# Substitutions in a minibinder against a HicB-like antitoxin

The target was a HicB-like antitoxin domain-containing protein from Campylobacterota. Its site spanned a helix, neighbouring strands and several loops, mixing acidic side chains with aromatic and aliphatic ones.

Target sequence: MEYIAFIHKEANSYVAVVPDLDYTSSFGNTFTEAVHNIVEACELYAEDEEILPIARSLEVLTKDEDLETNATPQLINIKIEKNVRINVMLPAGLLREVNTKAEETYHGNRSAYIQDLMQRDIAMQI

Starting sequence of the 76-residue binder: QSLYDYFVKHVDFKSPNRVVAKLGLIYRKLYGPPKKLRRKLIRAQMKLREKLKERGVEDFTPEEIMELFEKYLEEQ

Here is the predicted structure of the unmutated complex.
């Protein structure tokens, strides 16, 4: 999903802002670092939002008085990974063990426990 | 207090950059976005990132990290 970041230099750092993502901001010691960091920050923003705002055009965004006047526009692409609900059949005894483990190590979050197991198994195949 | 609970549950302490980005998102939602406040937040994030890089993120509890961030924010 694409958005426009605005990057300006401030003292010894580069600051990046994405107005359409609630002015999500990040920074880096170089322009390239600031770009990488703003993408990461925007992906964190997207994790908590059910619906993302529609990206406005550069022509509209350049009229934003809350942006620095000498900022450089940069097109960024963010990855949006949303949880998808699935239905599965599990033995009842196994599910009780999964629930117990999730309480001990995942604050009762069964889905987080299962996702961690799946990610670890998938990563071993690479 | 709910901010602490949200921060602790949702922060992946893998890197200083992710920690400061998440704190920036939380505090921006709390205080809204006047341009001057956004600049203060960024400067506090920069100071916190330097501290976390210096000592390592794992040297701090989540509570200590939020206390440091609030201290740096007050200094701006």
């Amino acid at each position: 999903m694409e958005y426009i970041a605005f990057i300006h230099k401030e003292a010894n750092s580069y600051v990046a802002v994405v107005p359409d993502l609630d002015y999500t901001s990040s920074f880096g010691n170089t322009f390239t670092e600031a770009v990488h960091n703003i993408v990461e920050a925007c992906e964190l923003y997207a994790e908590d939002e059910e619906i993302l705002p529609i990206a406005r055009s550069l022509e509209v965004l350049t009229k934003d008085e809350d942006l620095e006047t000498n900022a450089t526009p940069q097109l960024i692409n963010i990855k949006i990974e949303k949880n998808v609900r699935i239905n599965v059949m599990l033995p009842a005894g196994l599910l009780r063990e999964v629930n117990t483990k999730a309480e001990e190590t995942y604050h009762g979050n069964r889905s987080a426990y299962i996702q961690d197991l799946m990610q670890r198994d998938i990563a071993m195949q690479i | 207090q709910s901010l602490y609970d949200y921060f602790v549950k949702h922060v992946d302490f893998k890197s200083p950059n992710r920690v400061v980005a998440k704190l920036g998102l939380i505090y921006r939602k709390l205080y809204g976005p006047p341009k001057k406040l956004r600049r203060k937040l960024i400067r506090a994030q920069m100071k916190l990132r330097e501290k976390l890089k210096e000592r390592g993120v794992e040297d701090f509890t989540p509570e200590e990290i939020m206390e440091l961030f609030e201290k740096y924010l007050e200094e701006q």

All structures, and the effect of each substitution, were inferred from computational predictions rather than measured. Each round modified the incumbent, the best design up to that point.

## Round 1: K35R

Binder Lys35, in helix 3, rested against target Asp66. Relative to the incumbent, K35R made the predicted interaction neither stronger nor weaker. Arginine kept that contact and added hydrogen bonds to the target backbone at Glu65 and Leu67, while binder Val20 left target Phe27. The starting design remained the incumbent.

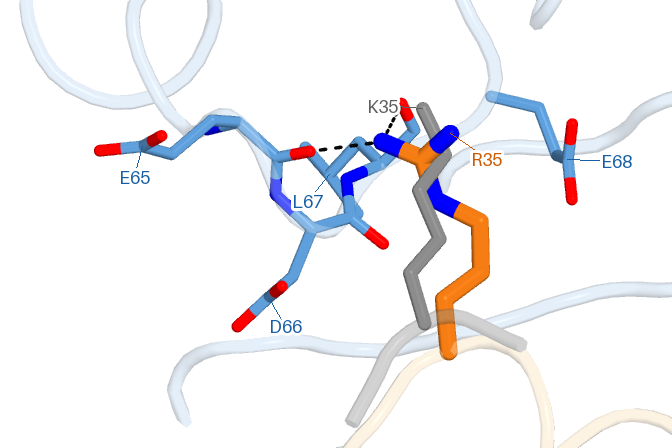
K35R near target Glu65, Asp66 and Leu67, with the old side chain gray, the new one orange and target residues blue. In every panel, a dashed line is a polar contact in that particular model; only those that persist from model to model count as bonds in the text.

## Round 2: E74A

Binder Glu74, in helix 4, had no stable target contact. With E74A, predicted affinity held steady. Alanine made no stable contact either, probably explaining the indifference, and was not retained.

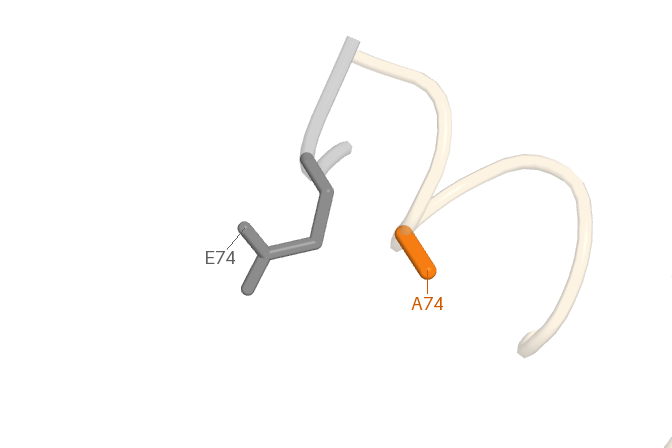
E74A, with no target residue near enough to draw.

## Round 3: R18M+R28V

In binder helix 2, Arg18 formed a salt bridge with target Glu40 and touched Leu44, while Arg28 hydrogen-bonded to the target backbone at Asp22 and Tyr23. The R18M+R28V variant showed greatly reduced predicted binding and was discarded. It could not be placed reliably on the target. Losing charge and hydrogen-bond donors was the likely cause, although neither substitution could be blamed individually.

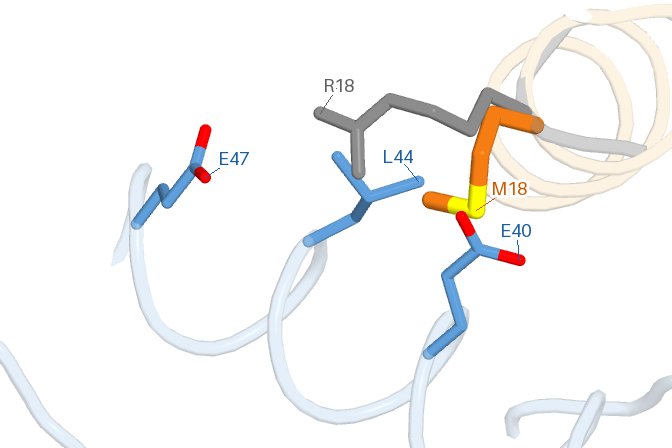
R18M laid onto the earlier pose, near target Glu40, Leu44 and Glu47.

## Round 4: R18Y

Tyrosine replaced binder Arg18, the partner of target Glu40 and Leu44. Compared with the incumbent, R18Y weakened the modelled interaction and was dropped. The ring touched only Leu44, suggesting that nonpolar contact could not replace the salt bridge.

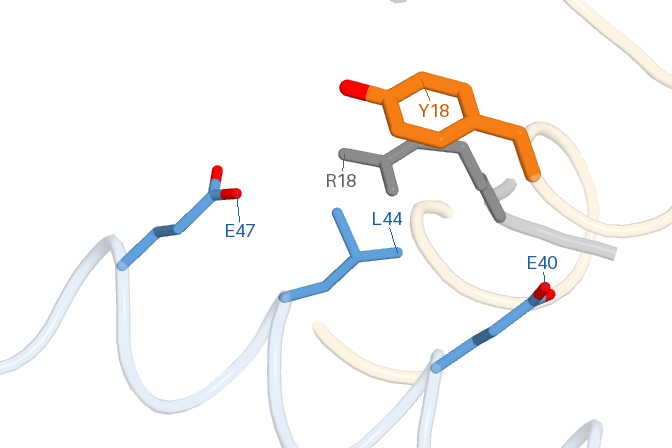
R18Y beside target Glu40, Leu44 and Glu47.

## Round 5: Q45V

Binder Gln45, in helix 3, lay against target Phe27. When Q45V was introduced, predicted affinity fell, so glutamine stayed. Valine still met Phe27, but binder Val20 no longer did. The shorter, branched side chain may have disturbed the fit around this ring.

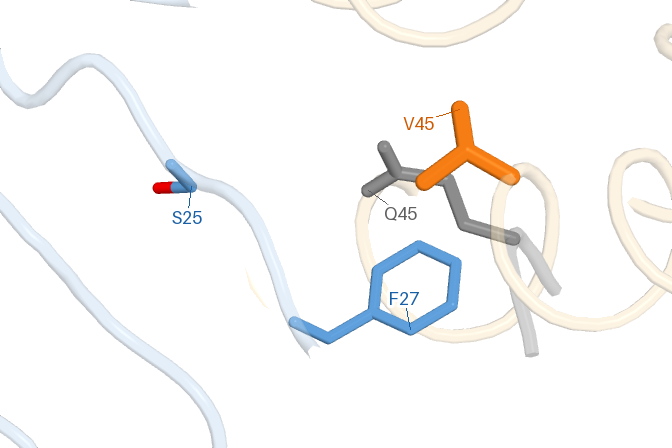
Q45V beside target Ser25 and Phe27.

## Round 6: L25P

Binder Leu25, in helix 2, nestled against target Thr24, Leu44 and Tyr45. The L25P variant showed reduced predicted binding and was set aside. Proline retained only Tyr45, and contacts changed elsewhere, with binder Arg49 losing its salt bridge to target Glu33. Proline lacks a backbone amide hydrogen and probably distorted the helix.

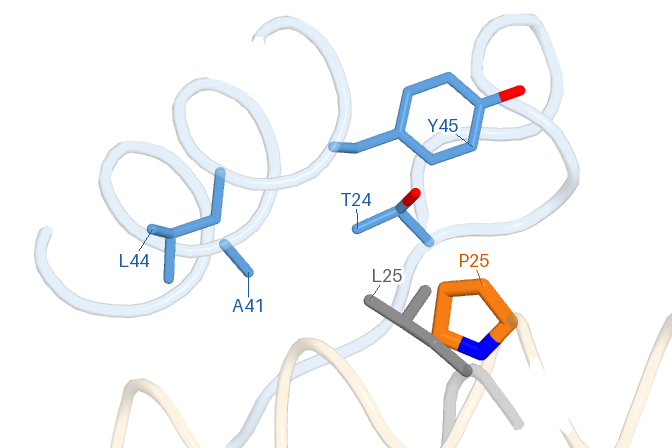
L25P among target Thr24, Ala41, Leu44 and Tyr45.

## Round 7: R28Y

Binder Arg28 leaned on target Tyr23 and hydrogen-bonded to the backbone there and at Asp22. Relative to the incumbent, R28Y made the computed interaction far weaker and was rejected. No dependable binding arrangement emerged. A rigid, neutral ring presumably could not reproduce arginine's hydrogen bonding.

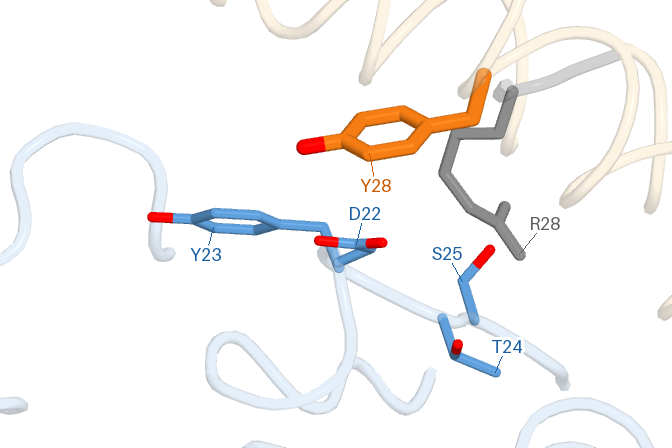
R28Y near target Asp22, Tyr23 and Thr24.

## Round 8: K35N+K53Y

In binder helix 3, Lys35 touched target Asp66 and Lys53 grazed target Glu33. The binder was modified through K35N+K53Y, and its predicted affinity held steady. Asn35 still touched Asp66, while Tyr53 found no lasting partner. Neither lysine appeared essential, and the incumbent stood.

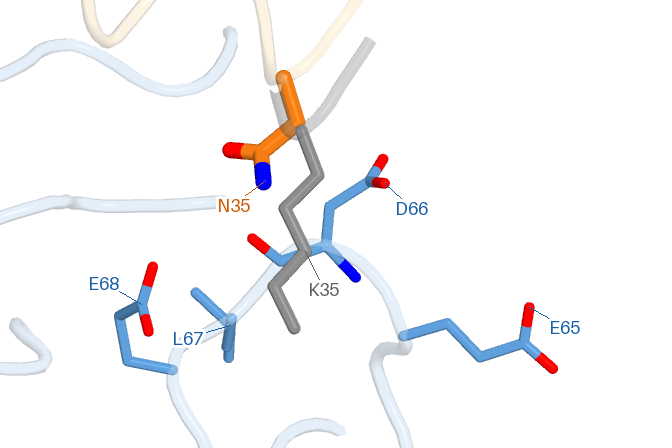
K35N beside target Glu65, Asp66 and Leu67.

## Round 9: K22H

Binder Lys22, in helix 2, formed a salt bridge with target Asp48. The K22H variant showed reduced modelled binding and was not kept. Histidine touched target Leu44 instead, probably being too short and too weakly charged to maintain the bridge.

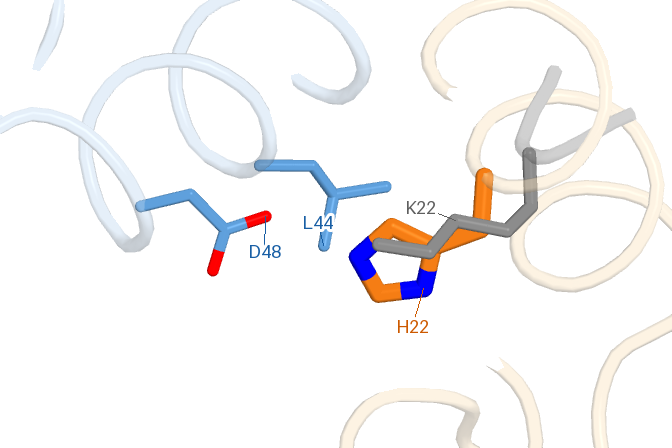
K22H near target Leu44 and Asp48.

## Round 10: K35S

Serine replaced binder Lys35, which adjoined target Asp66. K35S left the predicted interaction about as strong as that of the incumbent, which stayed. Serine also touched Asp66. The tolerance of arginine, asparagine and serine suggested that neither length nor charge mattered much here.

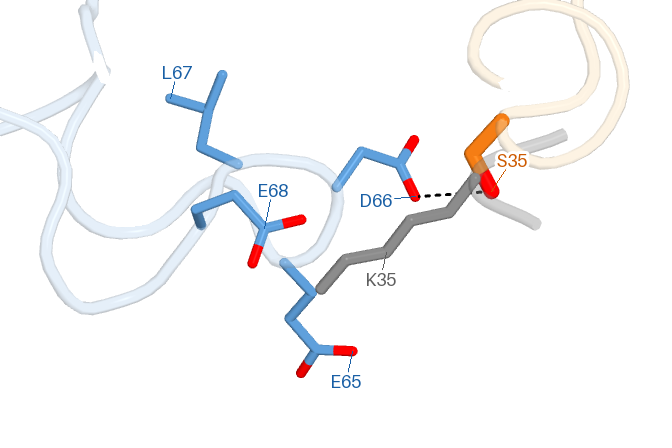
K35S beside target Glu65, Asp66 and Leu67.

## Round 11: K29E

Binder Lys29, in helix 2, made a salt bridge with target Glu49. With K29E, predicted affinity fell sharply, and the variant was discarded. Its position on the target was uncertain, but reversing the charge plausibly turned attraction into repulsion.

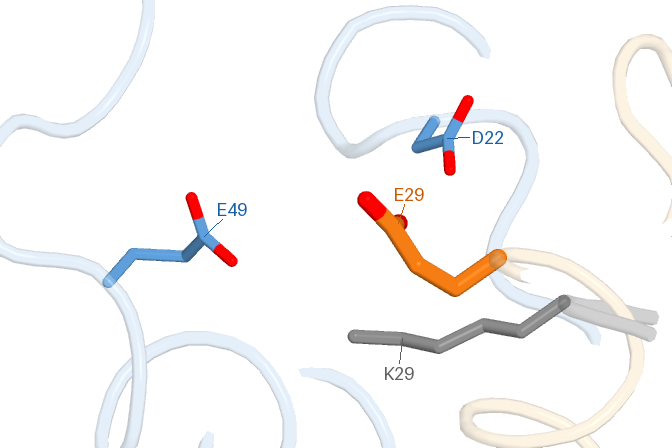
K29E near target Asp22 and Glu49.

## Round 12: V8K+R49Y

Binder Val8, in helix 1, had no stable target contact; Arg49, in helix 3, touched target Phe27 and formed a salt bridge with Glu33. The V8K+R49Y variant showed improved predicted binding and became the incumbent.

Lys8 reached target His107. Tyr49 lay against target Phe27 and hydrogen-bonded to Glu33 and Asn37, a mixed surface suited to a ring bearing a hydroxyl. Binder Asn17 also gained hydrogen bonds to target Ser26 and the Asn37 backbone, although binder Leu25 and Ile42 lost some packing. The new polar network may explain the gain, but neither substitution was tested alone.

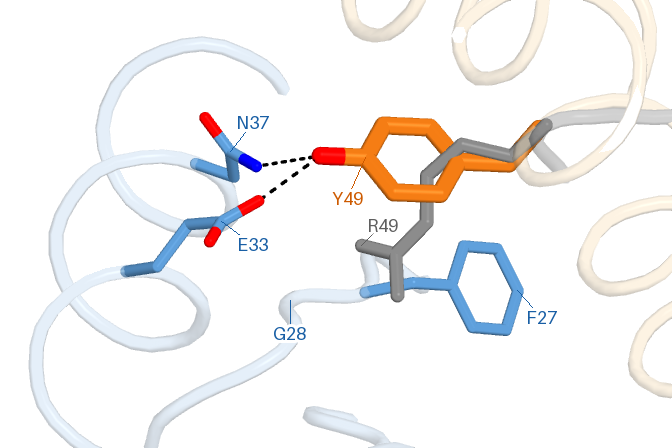
R49Y near target Phe27, Glu33 and Asn37, with the old binder laid onto the new pose.

## Round 13: H10Y

Binder His10, in helix 1, only brushed target Asn109. Relative to the incumbent, H10Y made the predicted interaction stronger and was carried forward. Tyrosine's contact was equally marginal. Elsewhere, binder Arg28 gained a salt bridge with target Asp22, while binder Lys8 and Pro62 left target His107, so the benefit may have been indirect.

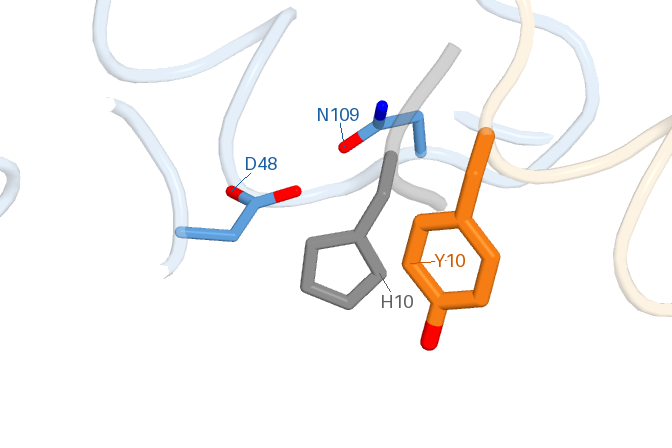
H10Y near target Asp48 and Asn109.

## Round 14: N17Q+R28M

Binder Asn17, in helix 2, hydrogen-bonded to target Ser26, Glu40 and the Asn37 backbone, while binder Arg28 held target Asp22. The binder was modified through N17Q+R28M, and its computed affinity fell steeply, so neither was kept. The binder shifted on the target. Gln17 retained hydrogen bonding only to Ser26, and Met28 merely skimmed target Asp22 and Tyr23. Polar losses at either position could have been responsible.

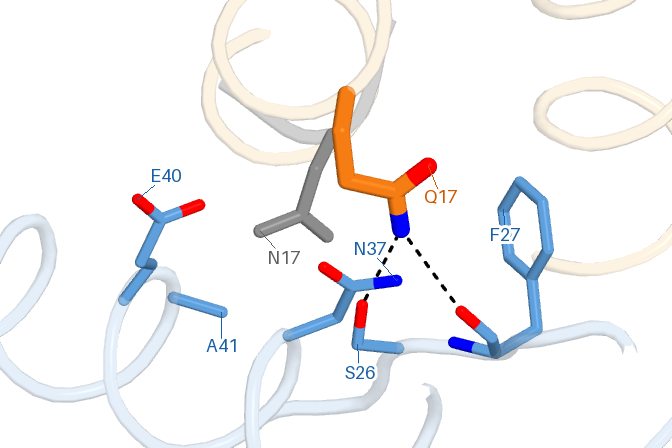
N17Q among target Ser26, Asn37 and Glu40.

## Round 15: Y10M

Binder Tyr10 lightly touched target Asn109. The Y10M variant showed reduced predicted binding, and tyrosine stayed. Methionine had no persistent target contact. Such sparse contacts did not explain why tyrosine outperformed both histidine and methionine.

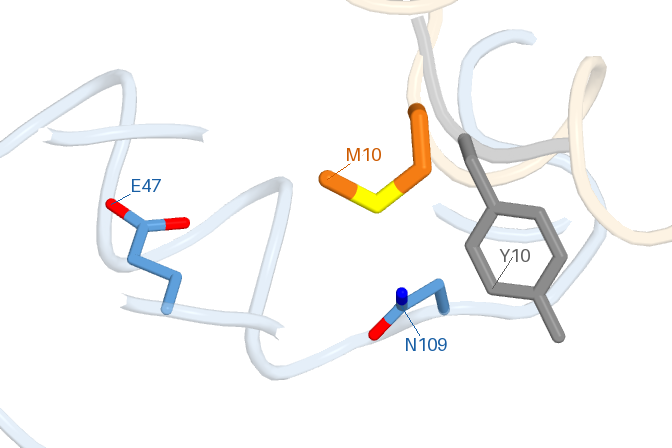
Y10M near target Glu47 and Asn109.

## Round 16: V11G

Binder Val11 sat in a loop without a stable target contact. Compared with the incumbent, V11G strengthened the modelled interaction and was adopted. Glycine had no such contact either, but binder Arg28 gained a hydrogen bond to target Thr24, and binder Arg39 to the target's Glu65 backbone. Binder Leu25 lost target Leu44. Glycine's backbone freedom may have let the helices settle differently.

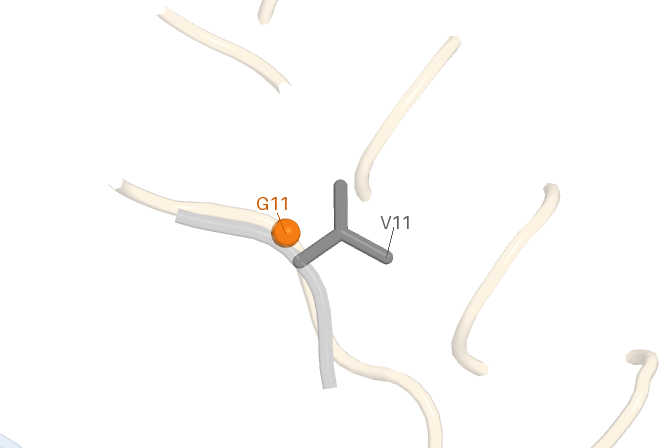
V11G, with no target residue near enough to draw.

## Round 17: L25F+Y49F

Binder Leu25 touched target Tyr45, while binder Tyr49 covered target Phe27 and Gly28 and hydrogen-bonded to Glu33 and Asn37. With L25F+Y49F, predicted affinity held steady, and the incumbent stood. Phe25 added contacts with target Thr24 and Leu44, Phe49 kept only Phe27, and binder Arg28 lost its bond to Thr24. Extra packing may have offset lost hydrogen bonds, or both changes may have mattered little.

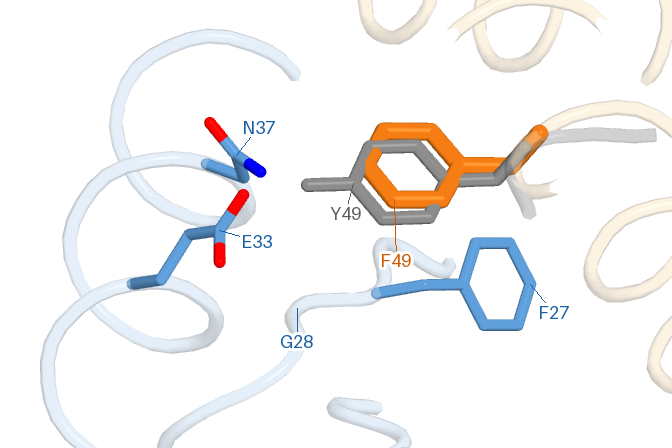
Y49F beside target Phe27, Gly28, Glu33 and Asn37.

## Round 18: N17Q

Binder Asn17, which linked target Ser26, Asn37 and Glu40, was now replaced alone. The N17Q variant showed greatly reduced predicted binding and was rejected. Glutamine kept Ser26 and Asn37 but lost Glu40, and binder Arg28, Arg39 and Tyr49 also lost hydrogen bonds. An extra methylene apparently upset a closely fitted network, even with Arg28 present.

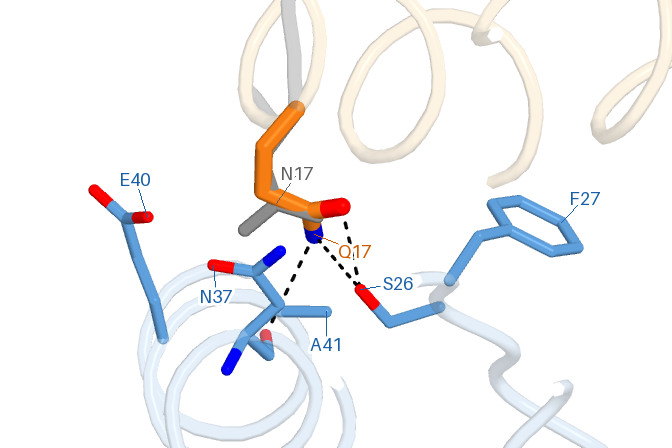
N17Q beside target Ser26, Asn37 and Glu40.

## Round 19: R18E

Binder Arg18 still paired with target Glu40 and lay against Leu44. Relative to the incumbent, R18E made the predicted interaction far weaker and was dropped. Glutamate scarcely reached either residue. Charge repulsion from Glu40 would explain a heavier penalty than neutral tyrosine had incurred.

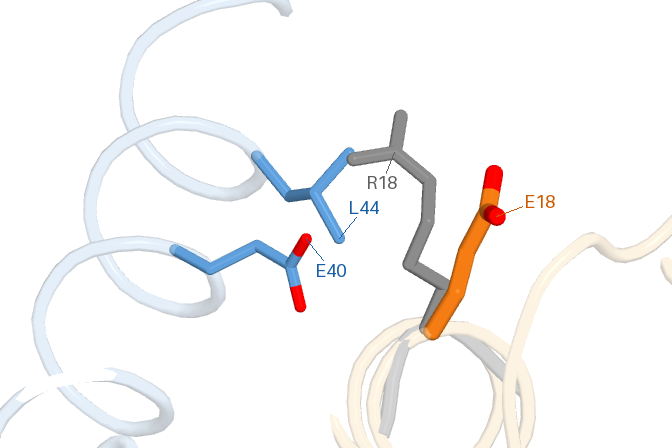
R18E near target Glu40 and Leu44.

## The resulting design: V8K+H10Y+V11G+R49Y

The best design arose in round 16 and was predicted to bind far better than the start, with a confidently modelled interface.

Final sequence: QSLYDYFKKYGDFKSPNRVVAKLGLIYRKLYGPPKKLRRKLIRAQMKLYEKLKERGVEDFTPEEIMELFEKYLEEQ

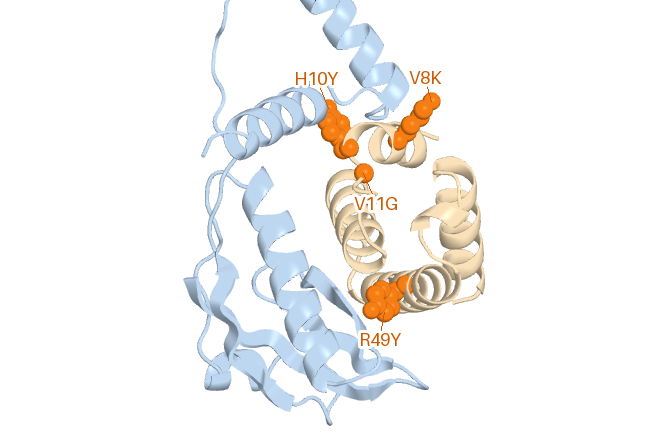
The final complex, with the target pale blue, the binder pale orange and side chains that differ from the start as orange spheres.

## What the predictions favored

The predictions favored a positively charged helix 2 facing the target's acidic residues: binder Arg18 with target Glu40, Lys22 with Asp48, Arg28 with Asp22, and Lys29 with Glu49. On the same helix, they preferred compact, polar asparagine at position 17 and leucine over proline at 25.

Around target Phe27, binder Val20, Ile42, Gln45, Met46 and Tyr49 supplied packing, with glutamine preferred to valine at 45. Tyr49 and Lys8 were supported only as a pair. Outside the main interface, binder Tyr10 and Gly11 were favored, while positions 35, 53 and 74 tolerated the substitutions tried.

The changes to avoid, by these predictions, were concentrated in helix 2: removing or reversing its positive charges, inserting proline, or lengthening Asn17 to glutamine.